Client: A lysine on one strand of my target, a CYTH domain-containing protein from Bacteroidota, offers a positive charge beside a hydrophobic patch. How does my nanobody meet it?

Target: MPKEIERKFLVDKTLWQQLEKPQGTYLRQGYLSTDPARTVRVRIAGERAYLTIKGKTTGISRSEWEYPIPLADARALLDELIPASIEKRRYVIEFEGRHWEVDAFEGANQGLLVAELELQSEEEAFALPPGWTGRYQRMPAM

Starting nanobody: DVQLVESGGGLVQPGGSLRLSCAASESISPFIIMAWYRQGPGEQRELVAVILIPGDELYADSVKGRFTISRDNAKNMVYLLMSNLRPEDTAVYYCNRSDKPPWGQGTQVTVSS

Computed backbone of the complex, before any changes:
Amino acid sequence: MPKEIERKFLVDKTLWQQLEKPQGTYLRQGYLSTDPARTVRVRIAGERAYLTIKGKTTGISRSEWEYPIPLADARALLDELIPASIEKRRYVIEFEGRHWEVDAFEGANQGLLVAELELQSEEEAFALPPGWTGRYQRMPAM
Amino acid sequence: DVQLVESGGGLVQPGGSLRLSCAASESISPFIIMAWYRQGPGEQRELVAVILIPGDELYADSVKGRFTISRDNAKNMVYLLMSNLRPEDTAVYYCNRSDKPPWGQGTQVTVSS
């Protein structure tokens, strides 16, 4: 089953500025649907592009379907059908044997840093890099 | 420039609850990520909560499990529901878009016996 299991964290700007970083990948993305039960995202990542459909999140898991699409089609979708896009640069940071994805938002959202870690199960243990705080919180309506 | 008006602050006893509201003077794109910040006396302003697109919520460790951010795009409003408040939550609270000017005047939250 195509599943995404993911944790997200806020990253301290001062510590991030001090960190030696690899080259990041520019991402431009937008949503044809933001319905939490069925999101539809178009994303350009460097020279590649994707159409991604995600189901409702339960816990920290959600169903995910991702398809490569032609770059020209992604540009047309983002330019013609999506009123505003989100821009960010994604860095892959290794810490204690894990590959963290840190998104440094650009443009209208510049100043926000969010780290993501893909997991194989919801119970998977991992170490948090120093100065990376907060956690993704899915709040049931209770 | 977009003006942000925070409201809903006040004096509350420890363990109490408050709901903060943030109104923008102009429509803000639903794809602009909004957040709540706070600044205590003599402290630097810190990020408290952020609501991402399409809706994931992130919180500082200090408020985890006690605060809830929400957003009503139709009303151009952002909210912060604060529960189980502690004296260390005393601060001026601001809503903002990515830690950038302009800042509103904020709303004072004071948690004291």

Consultant: That is target Lys8, which pairs with binder Asp56, while binder Leu58 covers the patch. Numbering runs sequentially along each chain, not by an antibody scheme. All structures and outcomes here are computed predictions about the interface, not measurements.

Client: What does Phe31Leu/Val50Glu do? In CDR1, Phe31 rests on target Tyr31 and Ala84; in CDR2, Val50 grazes target Leu10 and Leu112.

Consultant: Computed binding goes down. Leu31 meets target Ala84, Ser85 and Ile86 but leaves the tyrosine, and Glu50 only brushes target Leu112. Losing aromatic packing or putting a charge near leucines could be responsible.

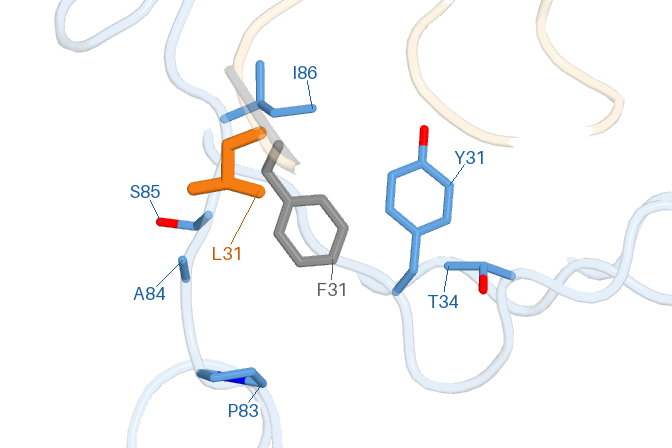
Phe31Leu near target Tyr31, Ala84 and Ile86, with the old side chain gray, the new one orange and target residues blue. Each close-up shows one of several predicted models, with close polar atoms joined by dashes; a bond that most other predictions lack is treated as absent in the text.

Client: And Val50Thr/Leu52Tyr/Glu57Asp, all in CDR2? Val50 has only glancing contacts, Leu52 touches target Val114, and Glu57 bonds backbone to backbone with target Gln137.

Consultant: This variant ranks worse than the start. The nanobody shifts, none of the new residues holds a stable contact, and binder Asp56 loses its salt bridge to target Arg138. The larger tyrosine may not fit, though its effect isn't isolated.

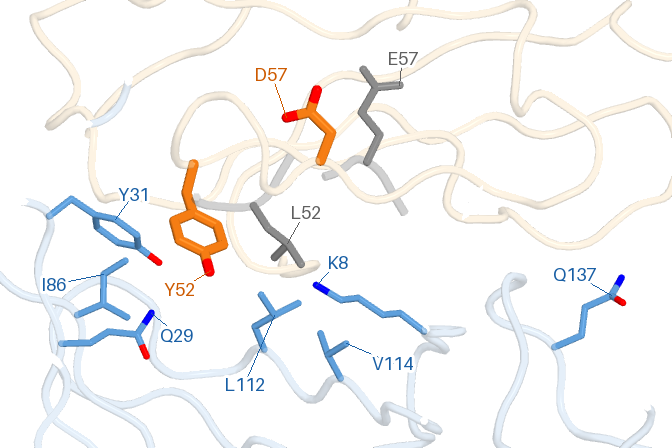
Leu52Tyr and Glu57Asp with target Val114 and Gln137.

Client: What about Ile32Leu alone? This CDR1 isoleucine lies against target Ala108.

Consultant: It is predicted to boost binding, and becomes the current lead. Leu32 sits on target Tyr31, Ser85 and Ile86, while binder Phe31 gives up its contacts and binder Ile33 gains target Ile86. Moving the side chain's branch away from the backbone probably lets the loop settle differently on this largely nonpolar surface.

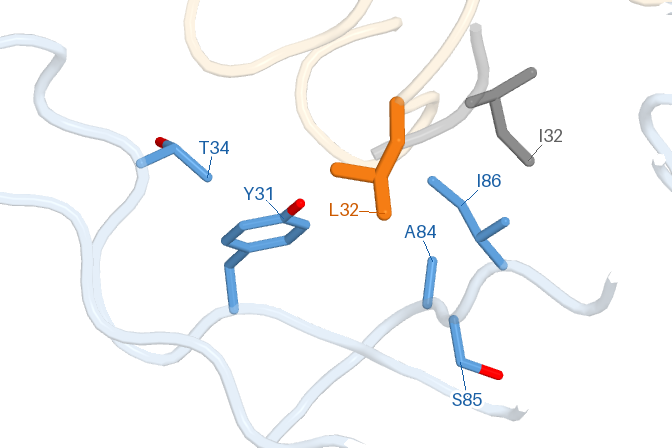
Ile32Leu near target Tyr31, Ser85 and Ile86, with the old binder laid onto the new pose.

Client: How does Arg97Tyr/Ser98Val fare in CDR3? Arg97's backbone now bonds to target Asn109, and Ser98 touches target Asn109 and Gln110.

Consultant: It ranks worse than the current lead. Tyr97 finds no lasting partner, Val98 moves to target Leu112, and binder Asp99 loses its backbone bond to target Gln110. The more hydrophobic pair seems to disturb the fit along this polar loop.

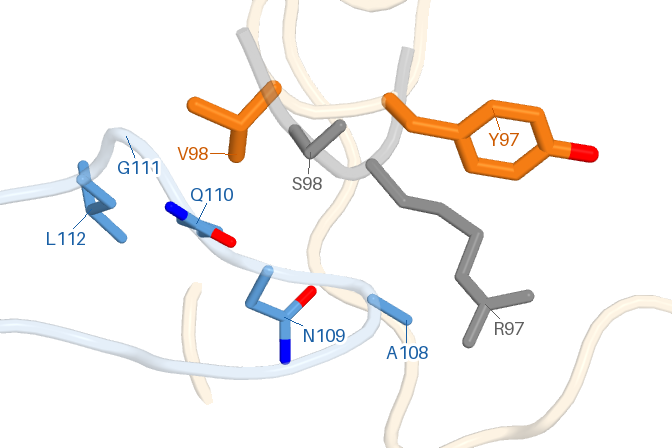
Arg97Tyr/Ser98Val beside target Asn109, Gln110 and Leu112.

Client: Take Gly55Ala/Asp56Glu/Tyr59Arg in CDR2. Gly55 has no regular partner, Asp56 bridges target Lys8 and Arg138, and Tyr59 has packing and a backbone bond with target Tyr136.

Consultant: Computed binding is essentially unchanged, so the current lead stays. Ala55 remains free, Glu56 keeps only target Lys8, and Arg59 skims the surface. Either the lost contacts matter little or the substitutions offset one another.

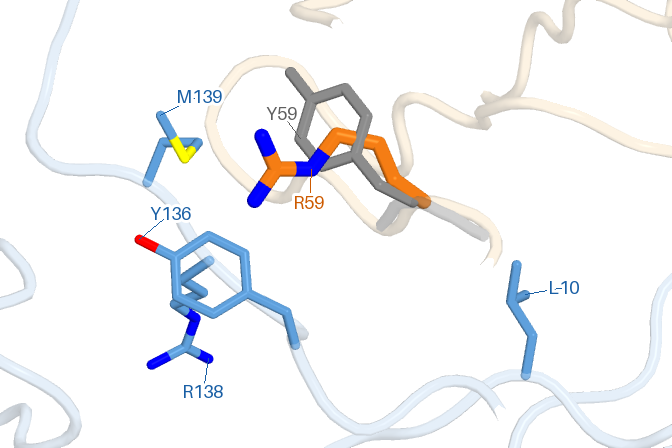
Tyr59Arg with target Leu10, Tyr136, Arg138 and Met139.

Client: And Leu32Trp/Asp56Leu/Tyr59Gly? Leu32 covers target Tyr31, Ser85 and Ile86, Asp56 has its salt bridges, and Tyr59 leans on target Tyr136.

Consultant: Computed binding goes down sharply. Trp32 leaves its patch, Leu56 touches target Lys8 without pairing its charge, and Gly59 makes only faint contacts. Excess bulk, the missing acid and a looser backbone could each contribute.

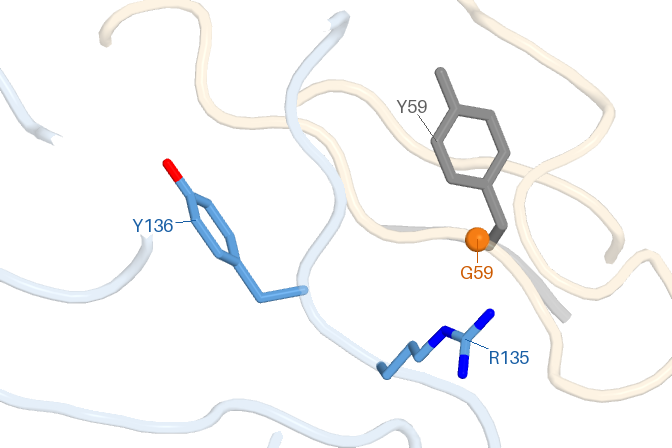
Tyr59Gly beside target Arg135 and Tyr136.

Client: What happens with Leu58Ile? This CDR2 leucine nestles among target Lys8, Leu10, Val114 and Tyr136.

Consultant: The substitution is predicted to diminish binding. Ile58 trades target Tyr136 for Phe9, and binder Leu32 and Ile33 both lose target Ile86. Since size and hydrophobicity hardly change, shape is the likely cause.

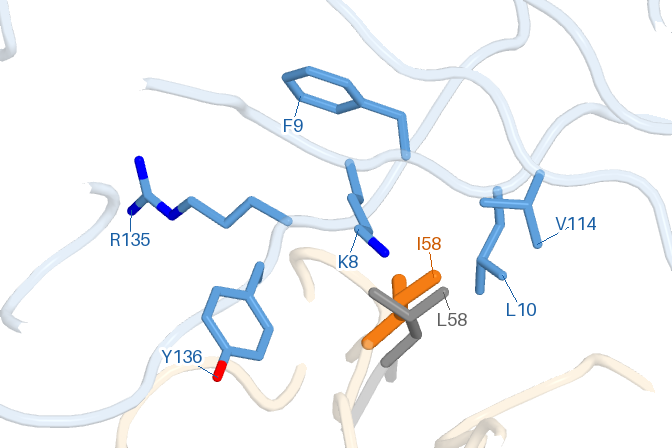
Leu58Ile among target Lys8, Phe9, Leu10, Val114 and Tyr136.

Client: How about Asp56Glu/Lys100Val? Asp56 pairs with target Lys8 and Arg138, and Lys100 in CDR3 lies against target Gln110.

Consultant: This ranks better, and both substitutions enter the current lead. Glu56 keeps the salt bridge to target Lys8 and lies along that lysine and Tyr136, despite nearing the target's acidic Glu6. Val100 retains target Gln110, and binder Pro54 gains target Pro36. The longer acid may pack more closely, but it also appeared in a neutral variant, so valine could matter as much.

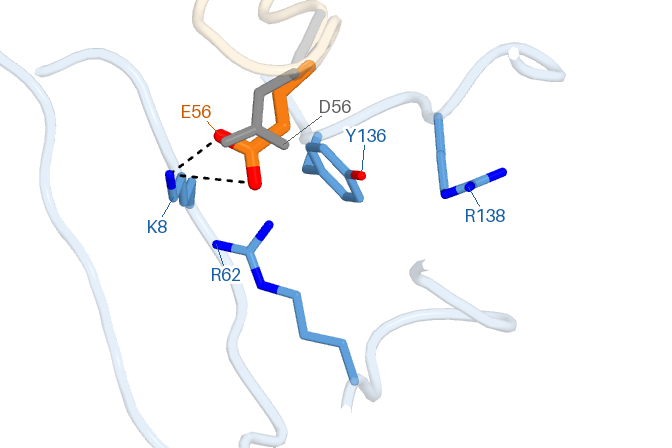
Asp56Glu with target Lys8, Tyr136 and Arg138.

Client: From there, what of Glu57Thr/Leu58Ile? Glu57 has its backbone bond to target Gln137, and Leu58 fills the patch beside target Tyr136.

Consultant: It ranks far worse. Thr57 loses the bond, and Ile58 again swaps target Tyr136 for Phe9. Adjacent residues that branch close to the backbone may pull this stretch out of alignment.

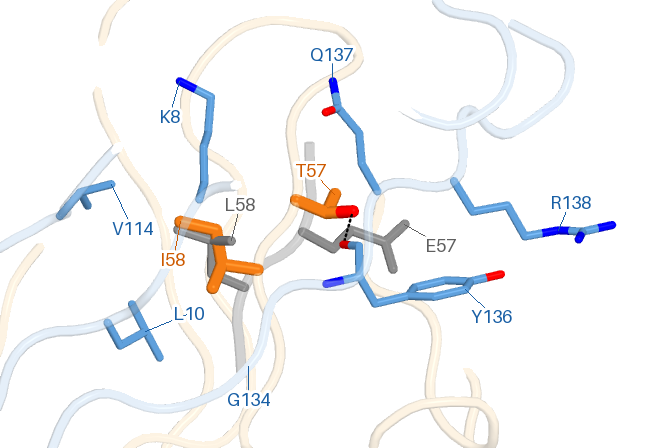
Glu57Thr/Leu58Ile near target Leu10, Tyr136 and Gln137.

Client: And Leu58Arg, replacing the leucine that contacts target Lys8, Leu10, Val114 and Tyr136?

Consultant: Computed binding goes down steeply. Of those partners, Arg58 keeps only Lys8, bringing two positive charges together. Lost hydrophobic packing and repulsion probably both count.

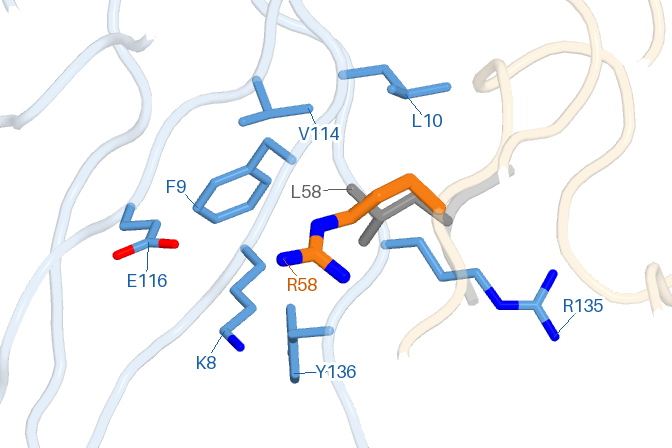
Leu58Arg among target Lys8, Leu10, Val114 and Tyr136.

Client: Consider Glu57Tyr/Leu58Phe/Asp99His. Glu57 bonds to target Gln137 and Leu58 occupies its patch. In CDR3, Asp99 has a salt bridge to target Lys13 and a backbone bond to target Gln110.

Consultant: Together they are predicted to diminish binding greatly. Tyr57 keeps the backbone bond and Phe58 keeps leucine's partners, but His99 loses both polar links. That suggests position 99, although the aromatic substitutions may share the cost.

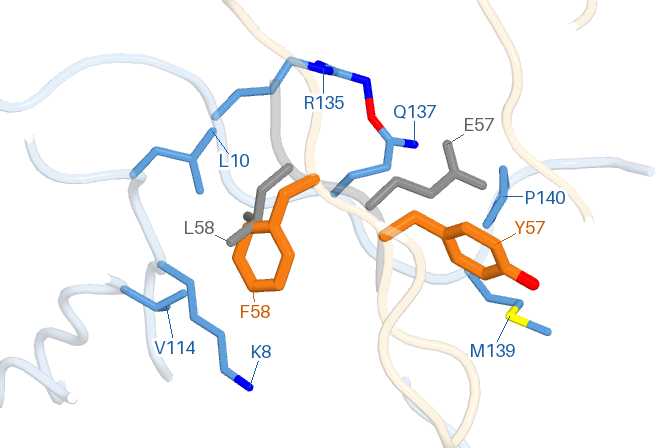
Glu57Tyr and Leu58Phe with target Leu10, Val114, Gln137 and Met139.

Client: What about Ile33Phe/Glu57Leu? Ile33 in CDR1 touches target Ile86, Phe105, Asn109 and Leu112, while Glu57 pairs with the backbone of target Gln137.

Consultant: The variant ranks worse. Phe33 loses target Ile86, whereas Leu57 preserves the backbone bond and adds target Met139. The ring may suit this hollow less well, but with contacts also gained elsewhere, the cause is unclear.

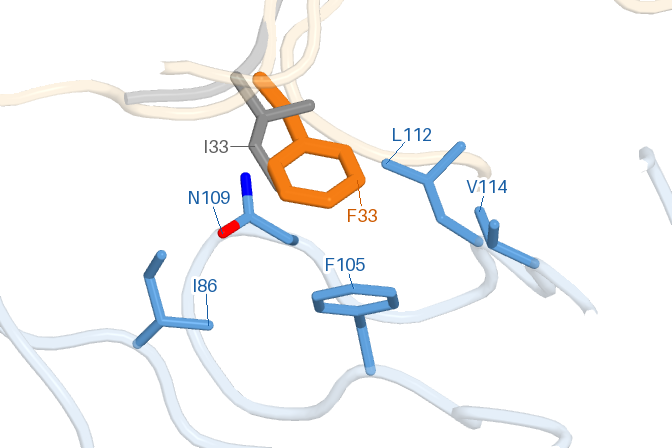
Ile33Phe among target Ile86, Phe105, Asn109 and Leu112.

Client: And Pro30Asn/Leu52Met/Ile53Val, across CDR1 and CDR2? Pro30 grazes target Ala84, Leu52 brushes target Leu112, and Ile53 rests on target Tyr31 and Thr34.

Consultant: Computed binding goes up, making this the current lead. Asn30 meets target Pro83, Met52 just reaches target Lys8, and Val53 keeps isoleucine's partners. Binder Leu32 adds target Ala84, and framework Asp61 bonds to the backbone of target Gly134. Removing proline may relax CDR1, but no substitution can be credited alone.

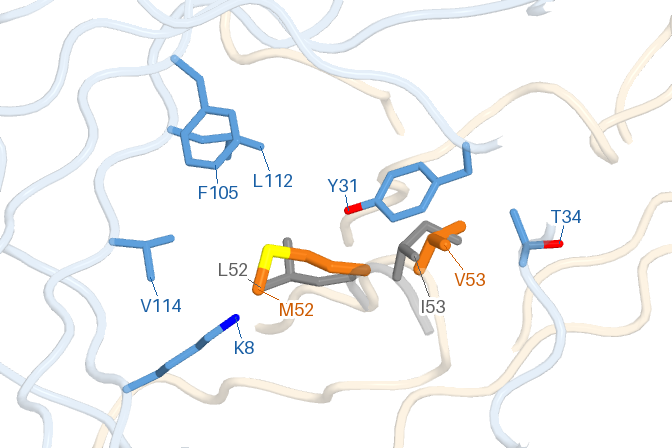
Leu52Met and Ile53Val with target Lys8, Tyr31, Thr34 and Leu112.

Client: How does Val50Trp/Leu58Trp/Val100Leu compare? Val50 sits on target Leu112, Leu58 on the patch around target Leu10, and Val100 on target Gln110.

Consultant: It ranks much worse. The nanobody repositions, with Trp50 against target Lys8, Trp58 over target Gly134 and Arg135, and Leu100 scarcely in contact. Two tryptophans are probably more than this space can hold.

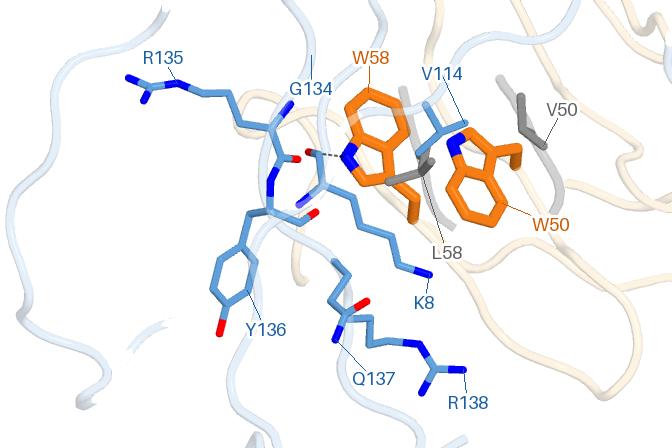
Val50Trp and Leu58Trp near target Lys8, Gly134 and Arg135.

Client: What does Asp99Glu do? Asp99 pairs with target Lys13, bonds to the backbone of target Gln110 and touches target Gly111.

Consultant: Computed binding holds about level, and the substitution isn't carried forward. Glu99 preserves all those interactions and adds packing against target Lys13, suggesting that either acid can serve.

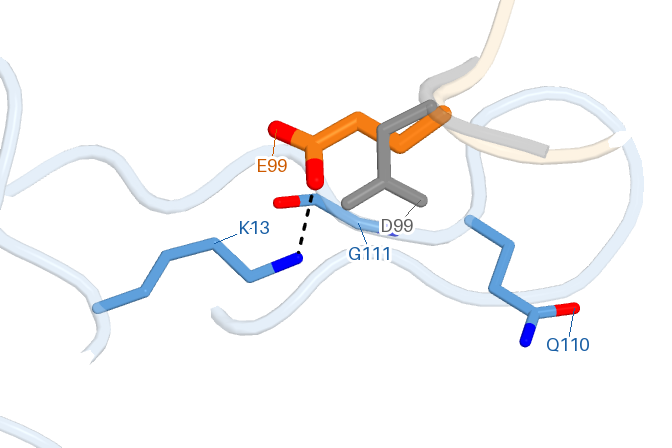
Asp99Glu with target Lys13, Gln110 and Gly111.

Client: Which design comes out best overall?

Consultant: The one carrying Pro30Asn/Ile32Leu/Leu52Met/Ile53Val/Asp56Glu/Lys100Val, whose predicted binding is far better than the start's, with a confidently modelled interface.

Its sequence: DVQLVESGGGLVQPGGSLRLSCAASESISNFLIMAWYRQGPGEQRELVAVIMVPGEELYADSVKGRFTISRDNAKNMVYLLMSNLRPEDTAVYYCNRSDVPPWGQGTQVTVSS

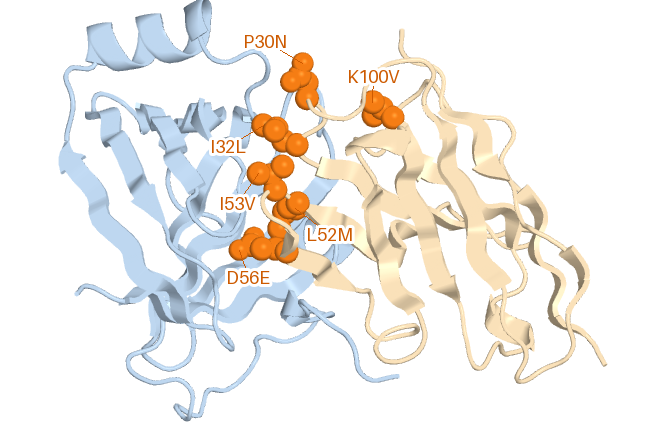
The whole final complex, with the target pale blue, the binder pale orange and side chains that differ from the start as orange spheres.

Client: So what does this target want from a binder?

Consultant: The predictions favor medium-sized aliphatic side chains on its hydrophobic surfaces. The clearest cases are binder Leu32, against target Tyr31 and Ile86, and binder Leu58, among target Lys8, Leu10, Val114 and Tyr136, where even isoleucine ranks worse. With less direct evidence, they favor isoleucine at binder position 33 and acids at 56 and 99, facing target Lys8 and Lys13.

They also favor keeping the backbone bonds from binder positions 57, 97 and 99 to target Gln137, Asn109 and Gln110. Binder Asn30, Met52, Val53 and Val100 are supported only in combination. The predictions argue against a positive charge at binder position 58 and, from combined substitutions only, against removing the acids at 56 and 99 or placing large aromatics at 32, 33, 50, 52 or 58.